# A minibinder against a nuclear transport factor 2 family protein

The binder covered an exposed strand edge, the loop after it and the neighbouring N-terminal helix of its target, a nuclear transport factor 2 family protein from Paraglaciecola. All structures and binding effects here came from computation, not measurement.

Target sequence: MNSTHTIEQVMVVLESYFDGLYHADSNILAPLFHSDARYVNTVAGDYMNYSMSEYLSTVKERKSPASLAQSRCDNVISIEIDGESMCFAKLSMMMLGREYLDYLTLIFSDGRWQIVSKVFSYKAIKGGL

Starting binder, 90 residues: GSIEIRLKGNEKTFEDFKAFIERVLKKAPKQKKKAEELFKDIEKELKEKGSFELHPLIPKSFFDPKAKNLDGAFDEFFESVKKYREERKK

Modelled complex:
Amino acid sequence: MNSTHTIEQVMVVLESYFDGLYHADSNILAPLFHSDARYVNTVAGDYMNYSMSEYLSTVKERKSPASLAQSRCDNVISIEIDGESMCFAKLSMMMLGREYLDYLTLIFSDGRWQIVSKVFSYKAIKGGL
Amino acid sequence: GSIEIRLKGNEKTFEDFKAFIERVLKKAPKQKKKAEELFKDIEKELKEKGSFELHPLIPKSFFDPKAKNLDGAFDEFFESVKKYREERKK
């Protein structure tokens, strides 16, 4: 199913990703990721390198920003598309007192765009609110 | 707001991008001629180099199915393309 909708398809995945995080909803997040995907927290002293099953388990255990009535604050900073099968996205979001920078690599596989790598960092928001 | 998009690729990448812009142009009747000029420039680059590269800012409204007219948003898009091309000449 080759399509001329690459930009729109990637954007749908990224918006669903933001939705999944805002609601802490593993049912929204799971289909966005390739089964071999890695989840890597790069913050010193908090390093993680999780499989998808490990990552989704942590999502199931957290309170969502939505449940705490936090304002939605997420943004696509940039997207690089090189050819037909590889995309790199830089995303930012503020959730639960932290400002996150997410680097996602997506591939086109099995007729759809899937996240194969999530590597991220965060810092505390000054003022803590 | 706008999203920085970096595109690099061959004719297939260009056809994908062209199709995206043409879908959005249905909501921007005044911008069709400028888009055709951009497409011709990319086609020339493909012919000469076998690939093209473009770093536009894409207004978020390009993705809004409820948007009725995007002529103004295209002004911002074309200005970003112009800046990118001027920077490449340096």

The binder's first strand paired with target I77 to G83, its first helix lay against target T4 to E8, and a loop reached target I7, M11 and N75. Each design altered the parent sequence, meaning the best binder up to that point.

## The paired strands

The first change was R6V, where the arginine had touched target E80 and formed backbone hydrogen bonds with target I79 and I81. Compared with the parent sequence, it was predicted to preserve affinity. Valine kept these contacts, suggesting that they did not require a long side chain.

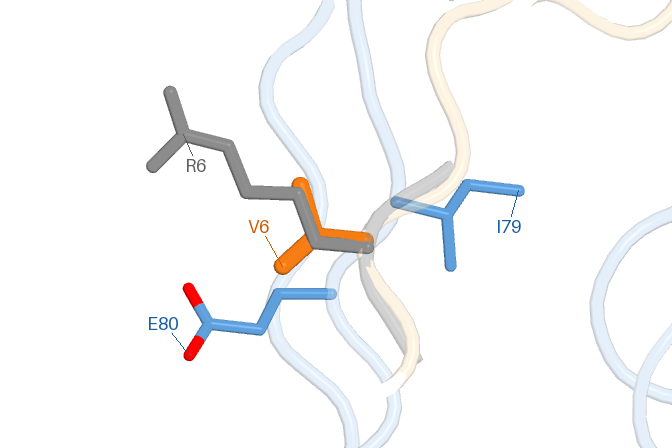
R6V beside target I79 and E80, with the old side chain gray, the new one orange and target residues blue. Dashes in these pictures mark polar contacts in a single prediction; the text follows the consensus of the predictions, so the two can differ.

Binder I3 rested against target M11, V76 and I79. With I3V swapped in, modelled binding ended up much like the parent's. Valine lost M11 but held the other two, which apparently sufficed.

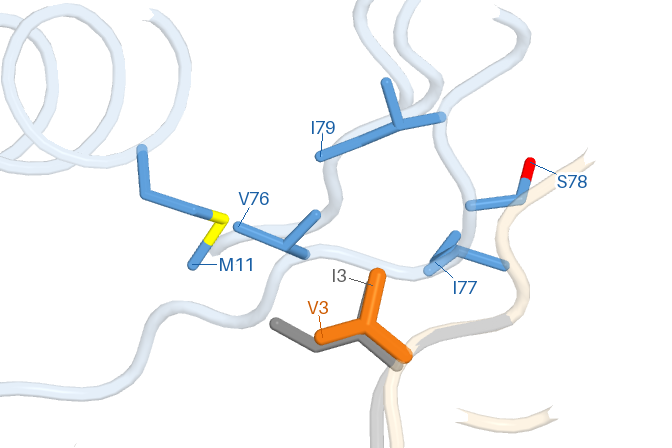
I3V with target M11, V76 and I79.

I3E put a charge into the same hydrophobic patch and seemed, in the prediction, to diminish affinity. Glutamate only grazed the target, and binder E4 lost its backbone bonds to target I77 and I79. The cost of burying a carboxylate probably loosened this end of the strand.

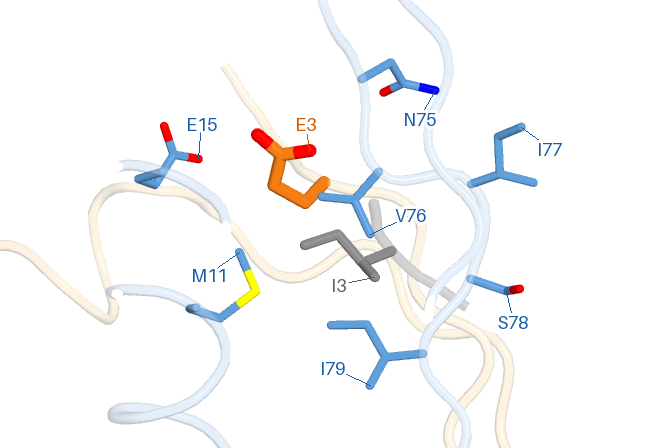
I3E with target M11, N75, V76 and I79.

E4T replaced a glutamate that lay against target S78 and paired with target I77 and I79. It did essentially nothing to computed binding. Threonine retained the S78 contact and the I79 backbone bond, so the lost I77 bond looked dispensable.

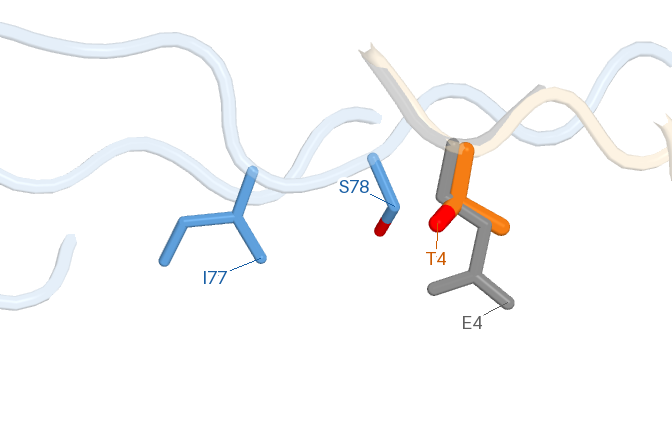
E4T beside target I77 and S78.

The next change was K8R, at a lysine whose backbone bonded to target I81 and G83. The predicted outcome was an improvement. Arginine kept those bonds and added a salt bridge to target D82, a likely source of the gain, while binder T13 picked up target G83 and E84. K8R was carried forward.

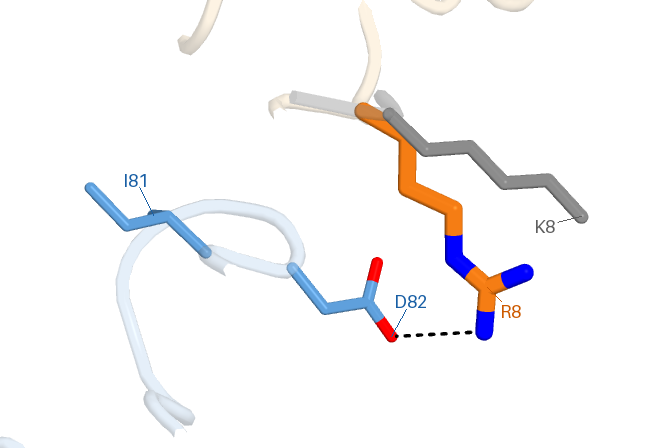
K8R beside target I81 and D82.

## Where strand and helix meet the target

E4F and T13L came together. Binder E4 had contacted target S78 and I79, and binder T13 had contacted target G83 and E84. The pair was predicted to preserve the parent's affinity. Phenylalanine kept the glutamate's contacts, while leucine shifted to target I81, perhaps trading a hydrogen bond for hydrophobic contact.

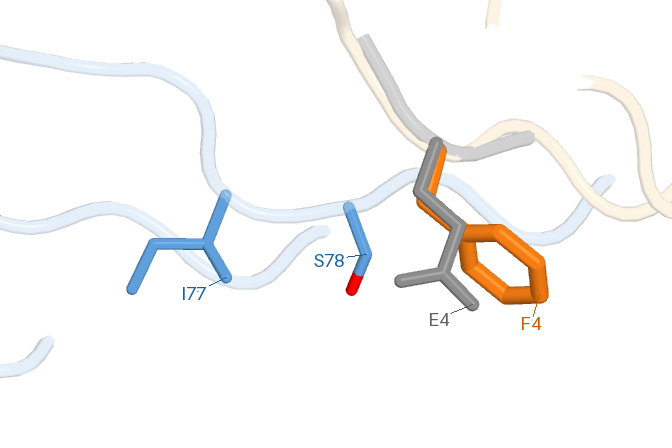
E4F beside target I77 and S78.

Binder I5 touched target I7. Swapping in I5V gave a stronger predicted binder. Valine still touched that residue, and binder T13 gained a hydrogen bond to target E84, so the smaller side chain may have let the interface settle differently. I5V joined K8R in the parent sequence.

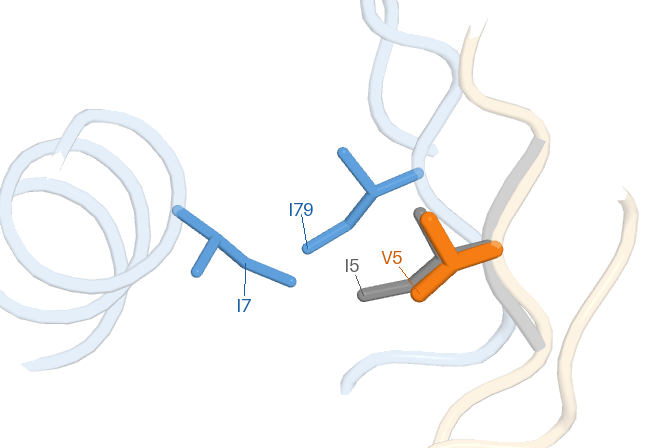
I5V near target I7 and I79.

A19S, at an alanine that only brushed target H5, seemed to leave computed affinity intact. Serine hydrogen-bonded to that histidine, but binder R6 lost a salt bridge it had by then formed with target E80, possibly offsetting the gain.

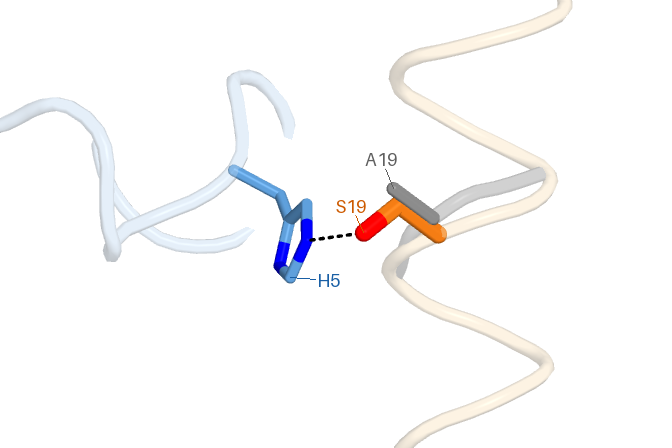
A19S beside target H5.

T13L was then tried alone, replacing a threonine that touched target G83 and hydrogen-bonded to target E84. Its effect on predicted binding was negligible. Leucine lay against target I81 and G83, and binder K12 formed a salt bridge with target E84, plausibly compensating for the lost bonds.

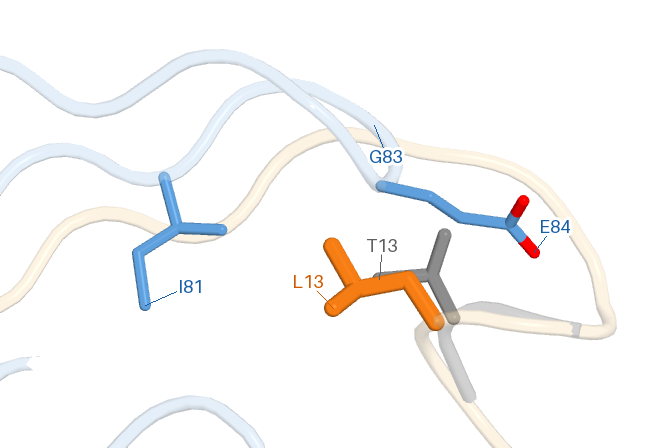
T13L with target I81, G83 and E84.

R8E reversed the charge of the arginine paired with target D82. The modelled outcome was a decline in binding. The backbone bonds survived, but glutamate now sat near the aspartate, probably turning attraction into repulsion.

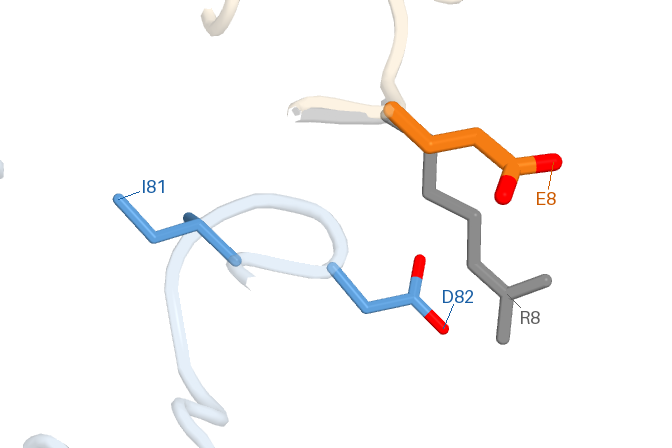
R8E beside target I81 and D82.

R6K and A19F replaced an arginine salt-bridged to target E80 and an alanine in faint contact with target H5. Together they were predicted to reduce affinity relative to the parent sequence. Lysine kept the strand pairing without the salt bridge, and phenylalanine leaned on target H5. Either the lost bridge or the added bulk could have been responsible.

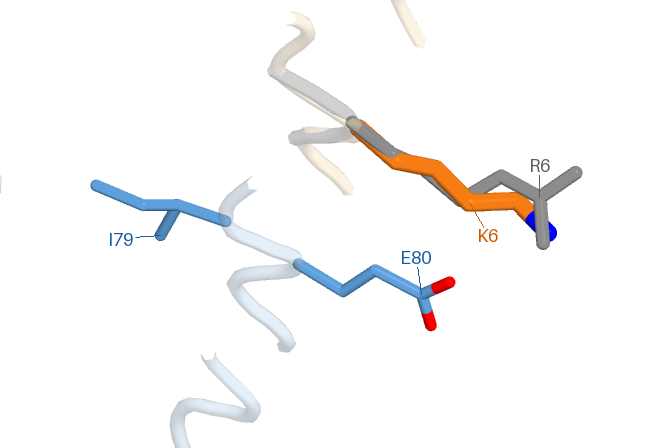
R6K beside target I79 and E80.

## The binder's loop, helix and strand

K12N and F63Y altered a helix lysine touching target E84 and a loop phenylalanine lying on target I7, E8 and M11. With both swapped in, the design ended up a far weaker predicted binder. Each new residue kept its predecessor's partners, so those contacts did not explain the drop, and neither change could be singled out.

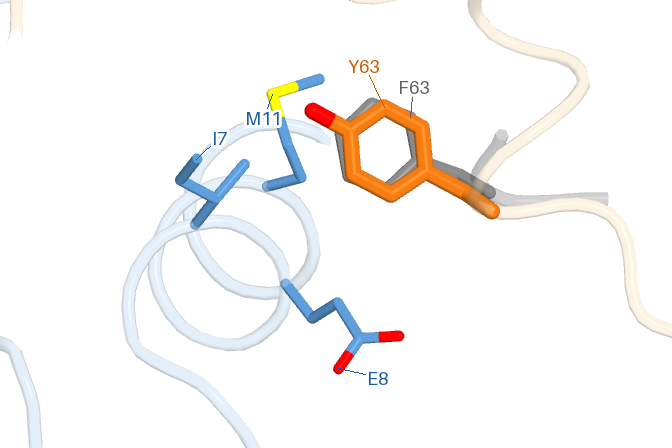
F63Y with target I7, E8 and M11.

E4K and K60N replaced the glutamate contacting target S78 and I79 and a loop lysine hydrogen-bonded to target N75. They seemed to leave modelled affinity intact. Binder K4 kept the strand contacts, while binder N60 had no lasting partner, suggesting that the bond to target N75 mattered little.

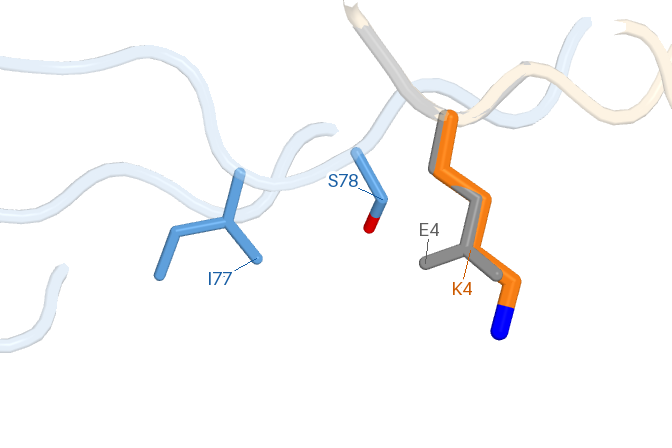
E4K beside target I77 and S78.

L7Y enlarged a residue resting on target I81. It made essentially no difference to predicted binding. Tyrosine met the same isoleucine, so there was apparently room for a ring.

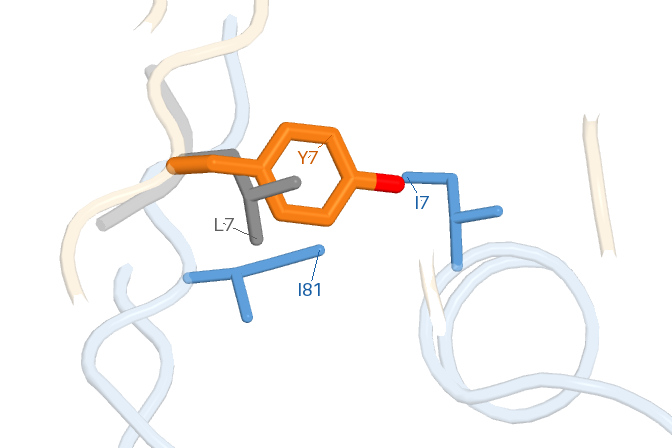
L7Y near target I7 and I81.

The next change was D16S, at an aspartate that touched target H5 and hydrogen-bonded to both the backbone and side chain of target T6. The computed outcome was a large decline. Serine bonded to target H5 and the T6 backbone but missed the T6 side chain. A neutral hydroxyl was probably a poor substitute for a carboxylate at the start of the target's helix, where negative charge is generally favorable.

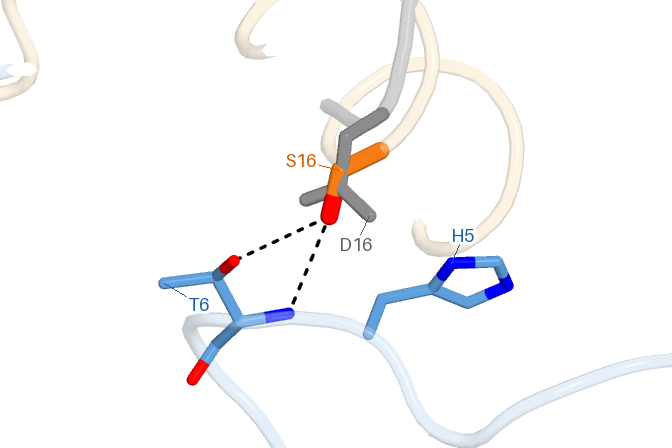
D16S beside target H5 and T6.

D16E lengthened that same partner of target H5 and T6 while keeping its charge. It was predicted to reduce affinity greatly. Glutamate lost the bonds to target T6 and came near the like-charged target E84, suggesting that aspartate's length mattered as well as its charge.

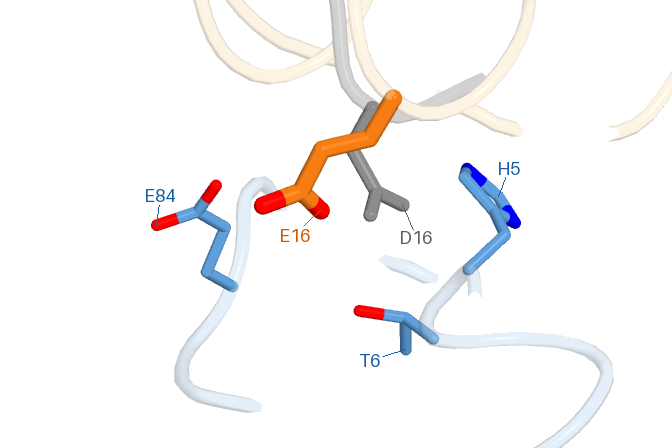
D16E with target H5, T6 and E84.

Binder R8 was salt-bridged to target D82. With R8N swapped in, the binder ended up weaker in the model. Asparagine kept the backbone bonds and touched the aspartate but could form no ion pair, again pointing to the value of that bridge.

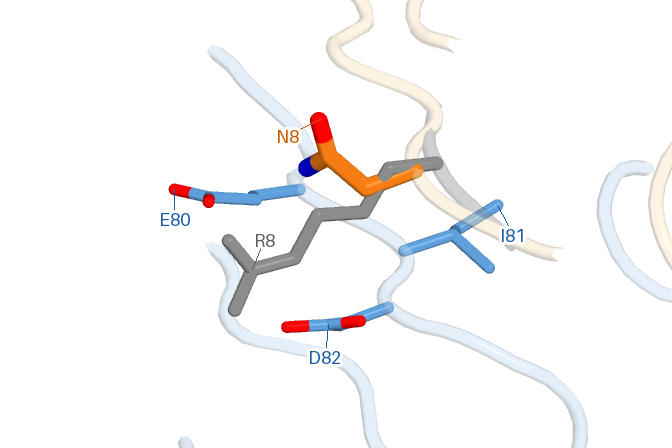
R8N with target E80, I81 and D82.

G9H, at a glycine that scarcely reached target G83, seemed to diminish predicted affinity sharply. Histidine found no stable target contact, and contacts shifted along the strand, with binder I3 losing target I79 and binder R6 its bridge to target E80. Glycine's small size or backbone flexibility may have been needed here.

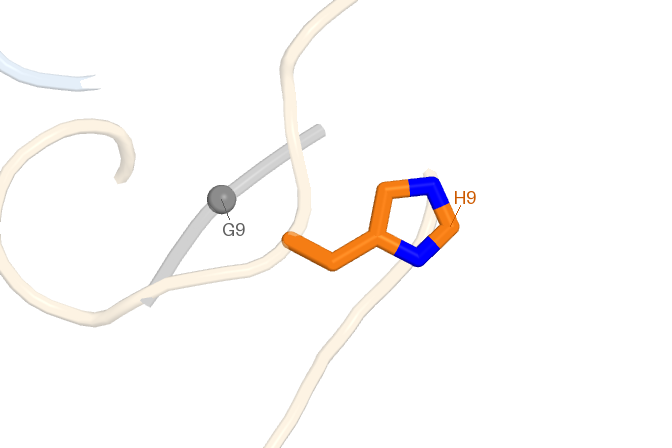
G9H, with the old binder laid onto the new pose and no target residue close enough to draw.

V5A and R6K replaced the valine touching target I7 and the arginine salt-bridged to target E80. Their joint effect on predicted binding was to improve it. Alanine only skimmed target I79, lysine kept the pairing and the salt bridge, and binder D16 gained a bond to the backbone of target H5. Less bulk at binder position 5 may have helped, though neither change was tested alone. Both were carried forward.

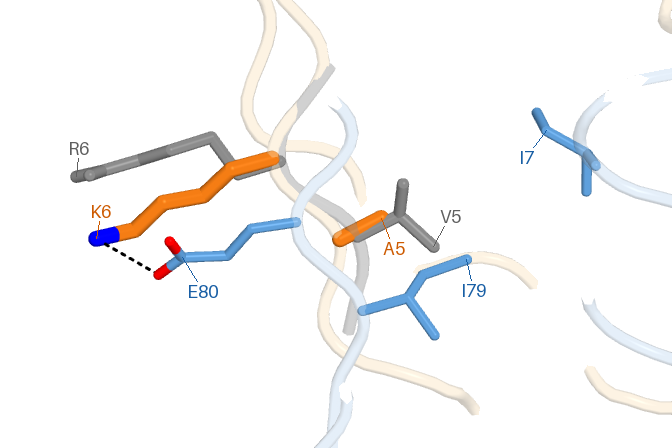
V5A and R6K with target I7, I79 and E80.

## The whole interface

The best design carried I5A, R6K and K8R relative to the start. It was predicted to bind far better than the starting binder, with a confidently modelled interface.

Final sequence: GSIEAKLRGNEKTFEDFKAFIERVLKKAPKQKKKAEELFKDIEKELKEKGSFELHPLIPKSFFDPKAKNLDGAFDEFFESVKKYREERKK

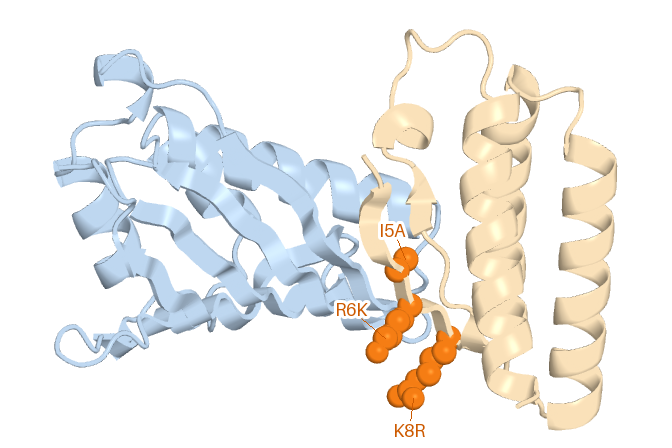
The final complex, with the target pale blue, the binder pale orange and side chains that differ from the start as orange spheres.

The predictions favored a binder strand that paired with the target's edge through the backbone of positions 4, 6 and 8. Along it, they favored isoleucine or valine at 3 against target V76 and I79, a small hydrophobic residue at 5, arginine at 8 facing target D82, and glycine at 9. In the binder's helix, they strongly favored aspartate at 16 to bond with target T6.

Binder F17, F20 and F63 covered target I7, and binder R23 paired with target E8, though none was changed on its own. Binder positions 4, 7 and 13 accepted other side chains, as did 6 with valine and 19 with serine. The predictions disfavored an acid at 3, glutamate or asparagine at 8, a bulky residue at 9, and serine or glutamate at 16, along with the combinations R6K with A19F and K12N with F63Y.